The starting design is a 90-residue minibinder that sits against an NmrA-like domain-containing protein from leotiomyceta. Its first helix lies across a largely hydrophobic surface of the target, a loop reaches toward a neighbouring target loop, and its second strand pairs with the edge of the target's sheet. All structures and outcomes here are computed, not measured, so real binding may differ.

Target: MTKVVVFGASGVQGAAQVEALARAGHDPVAVSRNPKPLAIDDKPIETCAADFSDEDAVKASLKDAEVVFLNLPSTSFQATEPVIAAAKLIGKAASSSPTIRLLVFNTSMPVPDTKRGVKSQDDRIDMRRILRETGLPVICIQPVVFLDNLLEGWA

Starting binder: MDELFEIIAIAALTQLKYGFKYSEKDKENILASVKVKIEDDDTDEEIEKKLAKGFRELFKKSGVKITKGTFASINVYVEGKNIVLEISKD

Folding the sequences together gives this model.
Amino acid sequence: MTKVVVFGASGVQGAAQVEALARAGHDPVAVSRNPKPLAIDDKPIETCAADFSDEDAVKASLKDAEVVFLNLPSTSFQATEPVIAAAKLIGKAASSSPTIRLLVFNTSMPVPDTKRGVKSQDDRIDMRRILRETGLPVICIQPVVFLDNLLEGWA
Amino acid sequence: MDELFEIIAIAALTQLKYGFKYSEKDKENILASVKVKIEDDDTDEEIEKKLAKGFRELFKKSGVKITKGTFASINVYVEGKNIVLEISKD
Repeated sequence: MTKVVVFGASGVQGAAQVEALARAGHDPVAVSRNPKPLAIDDKPIETCAADFSDEDAVKASLKDAEVVFLNLPSTSFQATEPVIAAAKLIGKAASSSPTIRLLVFNTSMPVPDTKRGVKSQDDRIDMRRILRETGLPVICIQPVVFLDNLLEGWA
Repeated sequence: MDELFEIIAIAALTQLKYGFKYSEKDKENILASVKVKIEDDDTDEEIEKKLAKGFRELFKKSGVKITKGTFASINVYVEGKNIVLEISKD
């Protein structure tokens, strides 16, 4: 049983992570701005209210956590600055935790080595650099789609 | 340590199931690659266990350890009946 704090738990991927962690017998904490009571297979799931600009709330959500799952919104249709600031704050808070052994960053899109002028990907390059600079053990999980998979409509 | 590979496998599987589809071709500096064979009747739990073993093999083959200062990226995608795991270190 591993305590895993999931940032972005109200999003599709974050909610799926919480459910899968609970069903695997781990201890997820679902972090969102305005959490609602949550149960998976009649087992209550710990929730934590945190605005990702609120340092004290973010630190509180990390109490006794061993792993962080980090999901951040796409910056394609929203401002870059608040999302970058969230990565900085969460990364800093996690790096000061005595119990966290791993941060898993769900990039949700491929992240090239160099910026190519695509806003959302360029911002994720910056997010990866910010997380790298924390000194935590960081694993980025990145999707890669070949043309054949795209044409087949895999879902 | 096996619990960490299980947890990484959960992140990978949820991304595969619920992520957007992309077209991306440049894969340089790959340290290791592992293919995880999936059967048509595998449950999510069975796939997670297979992926956990795949991640253990991937980290062993690449020499990447989950310790302070480690930063690595893992590409996760489907190729036929396999889930492919490719690790690179920045």

Each variant is built on the best design so far, called the parent.

Is a variant with aspartate in place of Glu6, glutamate in place of Asp26, histidine in place of Lys68 and tyrosine in place of Phe71 predicted to bind more strongly? No, it is predicted to bind more weakly. The shorter Asp6 loses a hydrogen bond to target His26, and Glu26 drops the salt bridge to target Arg116. Those losses may outweigh His68's new hydrogen bond to target Gly135, while Tyr71 keeps phenylalanine's neighbours. The starting design remains the parent.

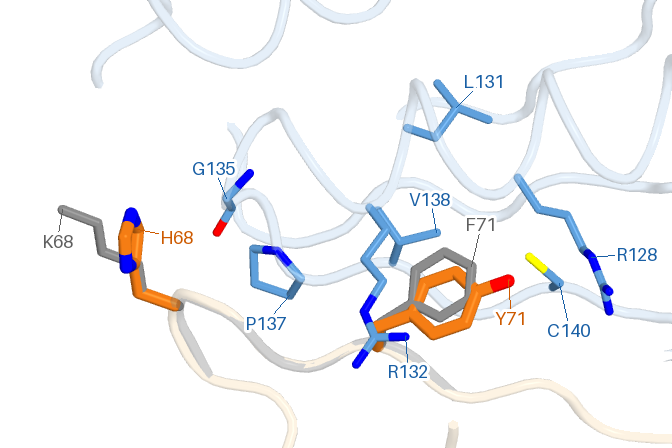
Tyrosine in place of Phe71 and histidine in place of Lys68 near target Arg128, Arg132 and Gly135, with old side chains gray, new ones orange and target residues blue. Throughout, dashed lines are the polar contacts of just the one model drawn; the text follows the consensus of the predictions, so the two can differ.

If isoleucine went in place of Asp26 and phenylalanine in place of Ser73, would the complex be more or less stable? More stable, by prediction, and this becomes the parent. Ile26 trades the salt bridge with target Arg116 for packing against target Pro110, Val111 and Pro112. Phe73 gives up serine's hydrogen bonds and rests on target Arg128 and Cys140. Burying more nonpolar surface plausibly helps, though either mutation could be responsible.

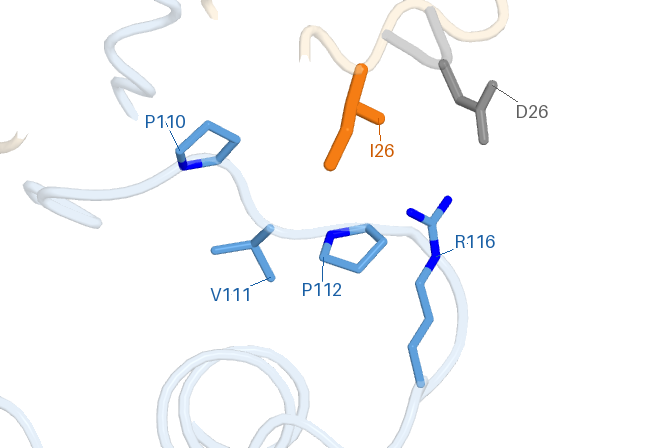
Isoleucine in place of Asp26, beside target Pro110, Val111, Pro112 and Arg116.

Does phenylalanine in place of Tyr22, with aspartate for Glu24, leucine for Lys25 and isoleucine for Ala72, enhance binding? No, predicted binding is essentially unaltered, and the parent stays. Phe22 packs as tyrosine does, but Asp24 loses the salt bridge to target Arg116 and Leu25 leaves target Val144 and Phe146. Ile72's added contact with target Ile139 may compensate.

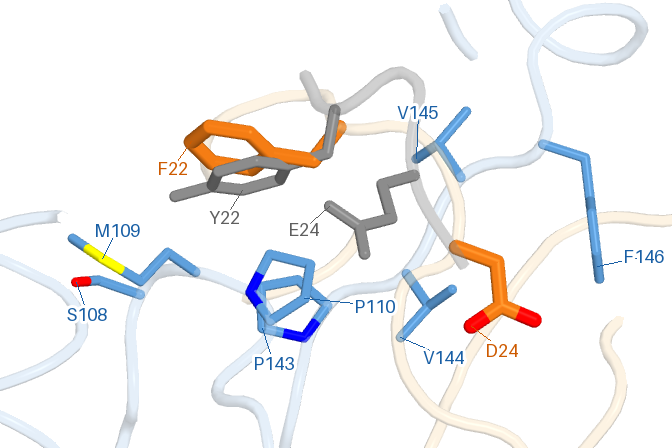
Phenylalanine in place of Tyr22 and aspartate in place of Glu24, near target Met109, Pro110 and Val144.

What would you expect from aspartate in place of Leu4, alongside alanine for Gln15, threonine for Phe73 and valine for Ile74? Expect stronger binding, probably, and all four carry forward into the new parent. Asp4 turns simple packing against target Arg101 into a salt bridge. Ala15 gives up hydrogen bonds to target Asn106 and Ile141 but still touches target Pro143. Thr73 lies against target Cys140 and Gln142, and Val74 loses side-chain packing while keeping the strand paired.

Nearby, binder Tyr18 and Phe20 gain hydrogen bonds to target Gln13 and Ser108, respectively. Smaller side chains may let the binder settle more closely, but no single mutation can take the credit.

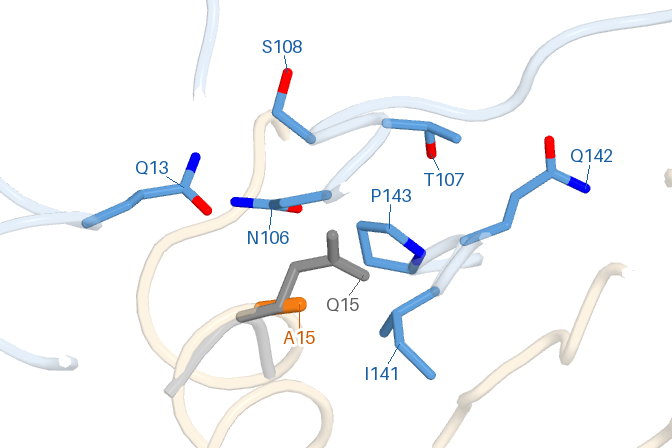
Alanine in place of Gln15, among target Asn106, Ile141, Gln142 and Pro143.

Is binding preserved, improved or reduced with glutamate in place of Asp4 and phenylalanine in place of Ala12? Reduced, in the prediction, so neither is kept. Glu4 holds the salt bridge with target Arg101 but leaves target Leu102. Phe12 meets the same target Ile141 as alanine, while binder Ile7, Ala15 and Tyr18 lose contacts, suggesting that the large ring nudges the helix out of position.

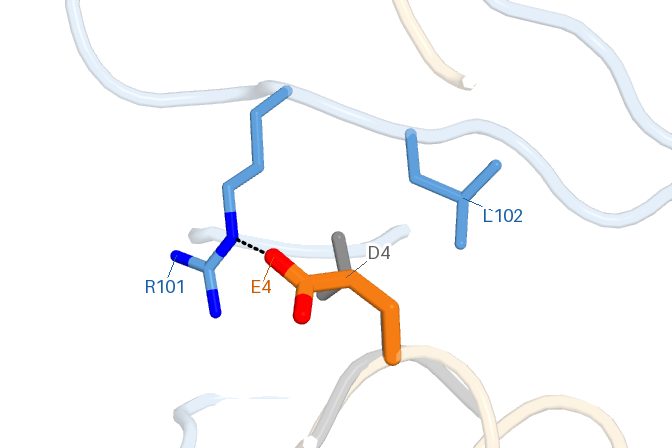
Glutamate in place of Asp4, beside target Arg101 and Leu102.

Is a variant with methionine in place of Phe20, glutamate for Tyr22, alanine for Ile47 and glutamine for Asn75 predicted to bind more strongly? No, it appears comparable, and the parent stands. Met20 keeps the backbone bond to target Ser108, and Gln75 behaves like asparagine. Glu22 loses the ring's packing and Ala47 no longer reaches target Trp154, but new hydrogen bonds from the binder loop to target Val145 may offset that.

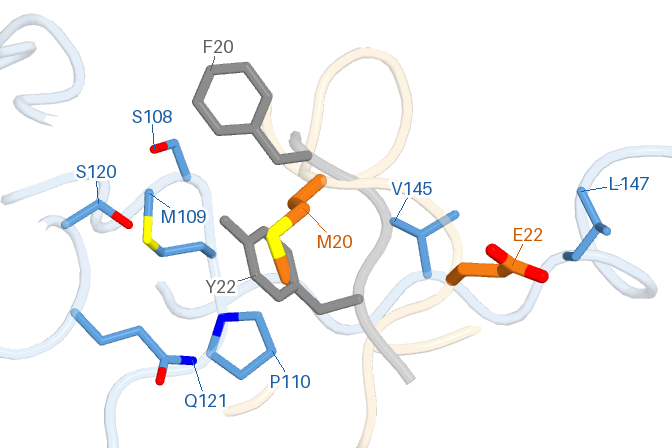
Methionine in place of Phe20 and glutamate in place of Tyr22, near target Ser108, Met109 and Val145.

With threonine in place of Asn75 and asparagine in place of Asp90, would the complex be more or less stable? About equally stable, as modelled, so the parent is unchanged. Thr75 still hydrogen-bonds to target Gln142, though it leaves target Val144. Asn90 gains a backbone hydrogen bond to target Arg128, perhaps worth little at a chain end.

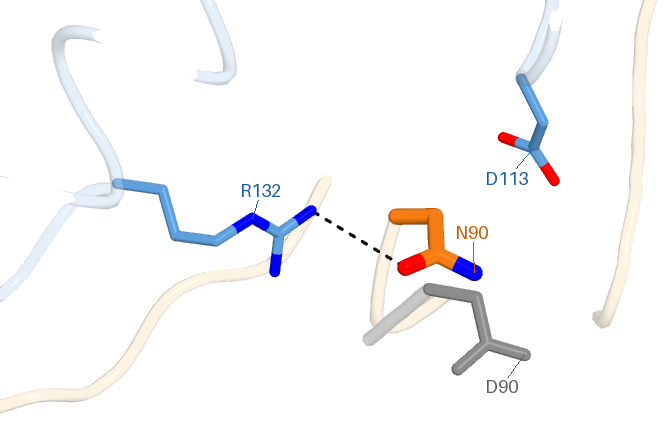
Asparagine in place of Asp90, near target Asp113 and Arg132.

Does leucine in place of Ser23, with lysine in place of Glu28, enhance binding? No, computed binding is about the same, and neither carries forward. Lys28 turns a like-charge encounter with target Asp113 into a salt bridge. However, Leu23 loses serine's contact with target Leu147, and binder Leu16 and Ile83 come away from target Trp154, possibly cancelling the gain.

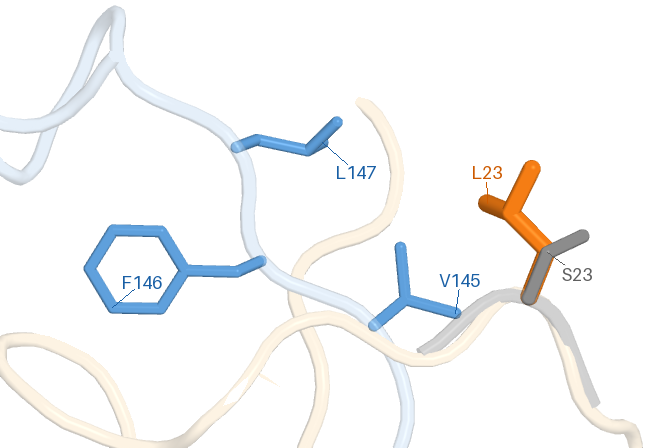
Leucine in place of Ser23, near target Val145, Phe146 and Leu147.

What would you expect from aspartate in place of Glu6, with valine for Ile7, aspartate for Glu48 and serine for Gly69? Expect roughly unchanged binding, leaving the parent as it is. Asp6 again loses the hydrogen bond to target His26, which therefore seems dispensable. Val7 retains most of isoleucine's hydrophobic neighbours, Ser69 keeps the backbone bond to target Gly135, and position 48 has little contact to lose.

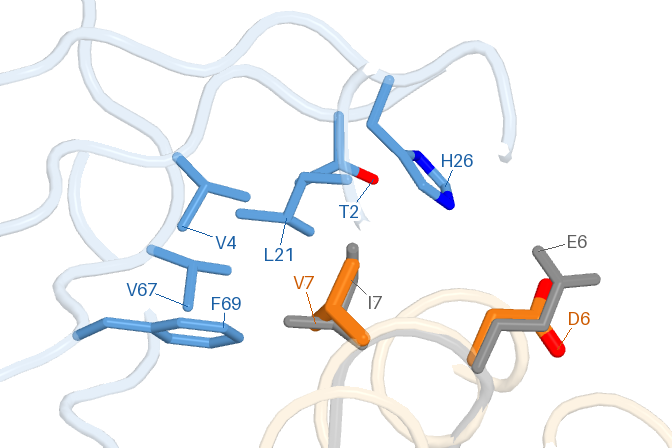
Valine in place of Ile7 and aspartate in place of Glu6, near target Val4, His26 and Phe69.

Is binding preserved, improved or reduced following proline in place of Glu3, tyrosine in place of Phe71 and alanine in place of both Val74 and Val76? Predicted binding is reduced, and the variant is dropped. Pro3 cannot make glutamate's hydrogen bonds to target Met1 and Thr2, and Tyr71 loses target Leu131. The alanines keep the strand paired, although binder Phe55 and Asn75 lose packing, perhaps because the strand is less well supported.

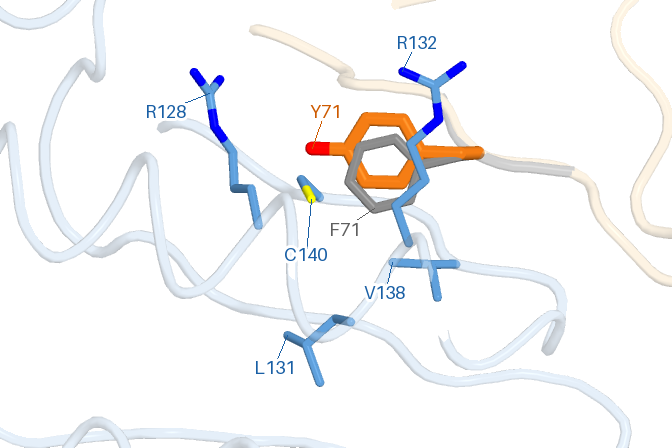
Tyrosine in place of Phe71, among target Arg128, Leu131, Arg132 and Val138.

Is a variant with lysine in place of Phe20, glutamate for Ser23, serine for Lys68 and leucine for Val74 predicted to bind more strongly? No, it appears comparable, so the parent remains. Lys20 loses the ring's packing and the backbone bond to target Ser108, while positions 23 and 68 contact the target much as before. The longer Leu74 reaches target Ile139 and Ile141, which may balance the loss.

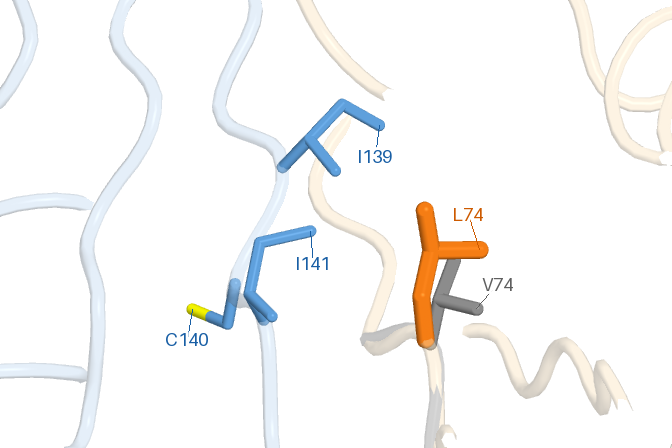
Leucine in place of Val74, beside target Ile139, Cys140 and Ile141.

If methionine went in place of Ala12, with leucine for Gly19, aspartate for Ala72 and glycine for Asn75, would the complex be more or less stable? Far less stable, by prediction, and none is kept. Met12 still touches target Ile141 and Leu19 gains packing along target Pro143 to Val145, yet binder Asp4, Ile7 and Leu16 lose contacts, hinting at crowding. Asp72 stays paired but brings a charge near hydrophobic target Ile139. Gly75 loses the hydrogen bond to target Gln142, and glycine generally destabilizes strands. Any of these could contribute.

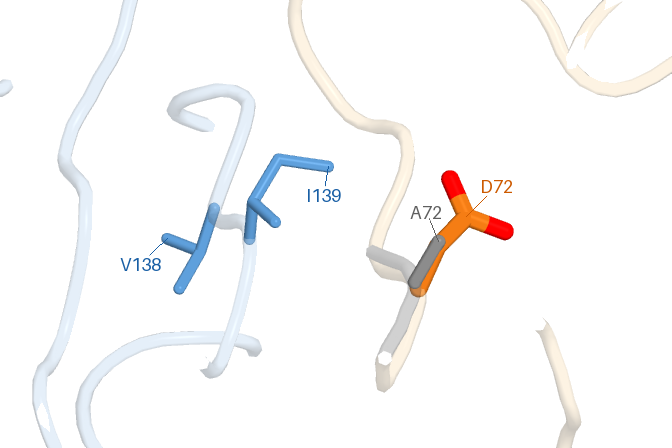
Aspartate in place of Ala72, beside target Val138 and Ile139.

Does tryptophan in place of Lys17, with valine in place of Ile66, enhance binding? No, it reduces predicted binding, and the parent stays. Both positions keep their partners, target Trp154 and Leu102, respectively. Binder Leu16 loses its own contact with that tryptophan, however, and binder Asp4 and Phe20 also lose packing. The bulky new ring may displace its neighbours.

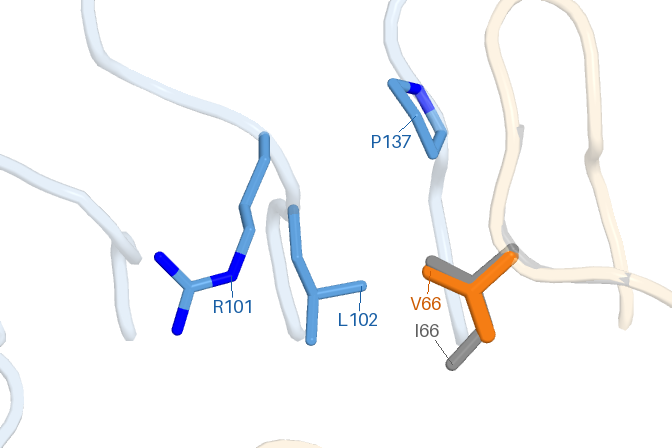
Valine in place of Ile66, near target Arg101, Leu102 and Pro137.

What would you expect from histidine in place of Phe20, with methionine for Ser23, valine for Gly69 and aspartate for Lys89? Expect weaker binding, most likely, so these are left behind. His20 loses some of phenylalanine's packing, Met23 still meets target Leu147, and position 89 stays off the interface. Val69 gains packing on target Pro137 and Ile139 but loses the backbone bond to target Gly135. Since glycine and serine both make that bond, a branched side chain may distort this loop.

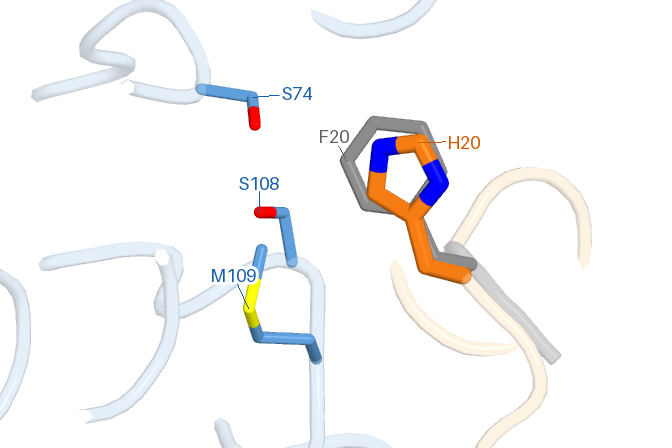
Histidine in place of Phe20, beside target Ser74, Ser108 and Met109.

Is binding preserved, improved or reduced with valine in place of Ile10, lysine for Ala11, alanine for Phe20 and arginine for Lys89? Reduced, as computed, and the parent holds. Val10 keeps its partners, Arg89 stays clear of the target, and Ala20 loses the ring's packing and the backbone bond. Where alanine simply touches target Phe69, Lys11 pushes in among target Val104, Phe105 and Ile141. It makes new hydrogen bonds, but burying its charge may cost more than they return.

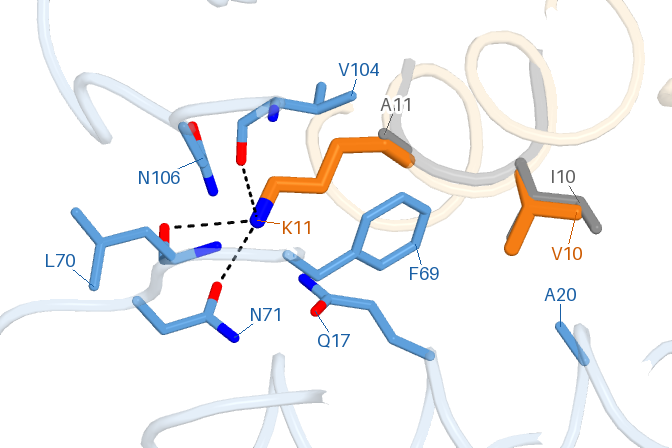
Lysine in place of Ala11 and valine in place of Ile10, near target Ala20, Phe69 and Val104.

Is a variant with aspartate in place of Thr14 and leucine in place of Glu48 predicted to bind more strongly? No, it appears comparable and is not adopted. Asp14 exchanges contact with target Ala16 for contact with target Gln13 and a hydrogen bond to target Gln17. These polar neighbours probably accommodate its charge. Leu48 makes no lasting contact.

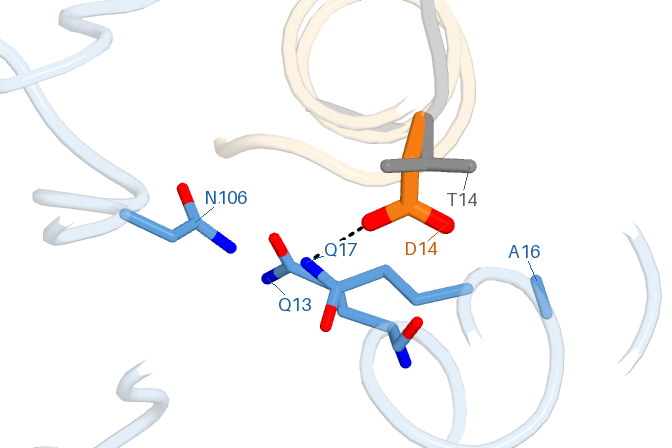
Aspartate in place of Thr14, beside target Gln13, Ala16 and Gln17.

With aspartate in place of Glu24, glycine for Glu28, leucine for Ile66 and tyrosine for Phe71, would the complex be more or less stable? About equally stable, in the prediction, so the parent is retained. Asp24 keeps the salt bridge to target Arg116 but loses a hydrogen bond to target Gln121, while Gly28 removes a like charge near target Asp113. Leu66 shifts from target Leu102 to Ile139. Tyr71 again loses target Leu131, a loss that seems tolerable in this combination.

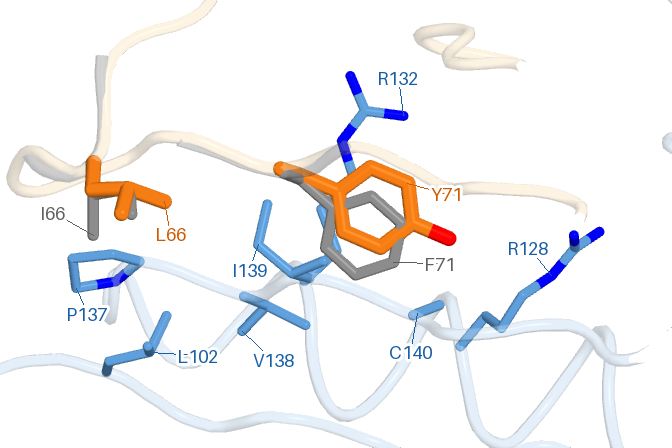
Tyrosine in place of Phe71 and leucine in place of Ile66, near target Leu102, Arg128 and Ile139.

The best design overall is the fourth variant, with a confidently predicted interface. Relative to the start, it has aspartate in place of Leu4, alanine in place of Gln15, isoleucine in place of Asp26, threonine in place of Ser73 and valine in place of Ile74.

Final binder: MDEDFEIIAIAALTALKYGFKYSEKIKENILASVKVKIEDDDTDEEIEKKLAKGFRELFKKSGVKITKGTFATVNVYVEGKNIVLEISKD

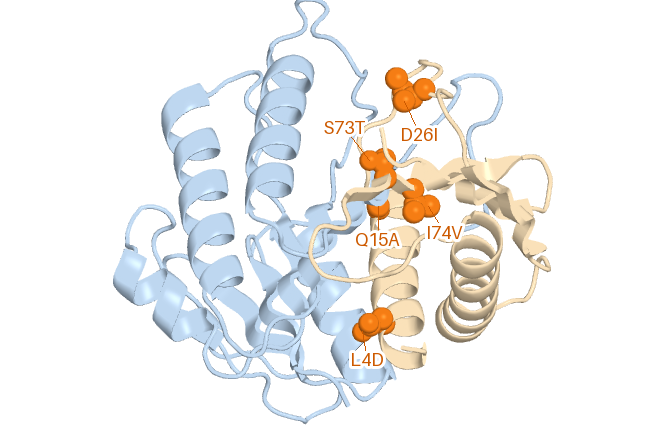
The final complex, with the target pale blue, the binder pale orange and side chains that differ from the start as orange spheres.

Against this target, the predictions favor a close-fitting helix and a well-paired strand. On the binder's helix, that means aliphatic side chains at 7, 8 and 10, alanines at 11, 12 and 15, and aspartate at 4 facing target Arg101. Binder residues 69 to 76 supply backbone hydrogen bonds along target Gly135 to Val144, with an aromatic ring at 71, a medium-sized hydrophobic residue at 74 and a hydrogen-bonding side chain at 75. In the binder's loop, the favored design sets hydrophobic Ile26 against target Pro110 and Pro112, while positions 20 and 22 tolerate some variety.

Because the mutations come in groups, the warnings are inferences. The predictions lean against bulk at binder position 12, charge at 11 or 72, tryptophan at 17, and residues likely to disturb the backbone: proline at 3, valine at 69 and glycine at 75.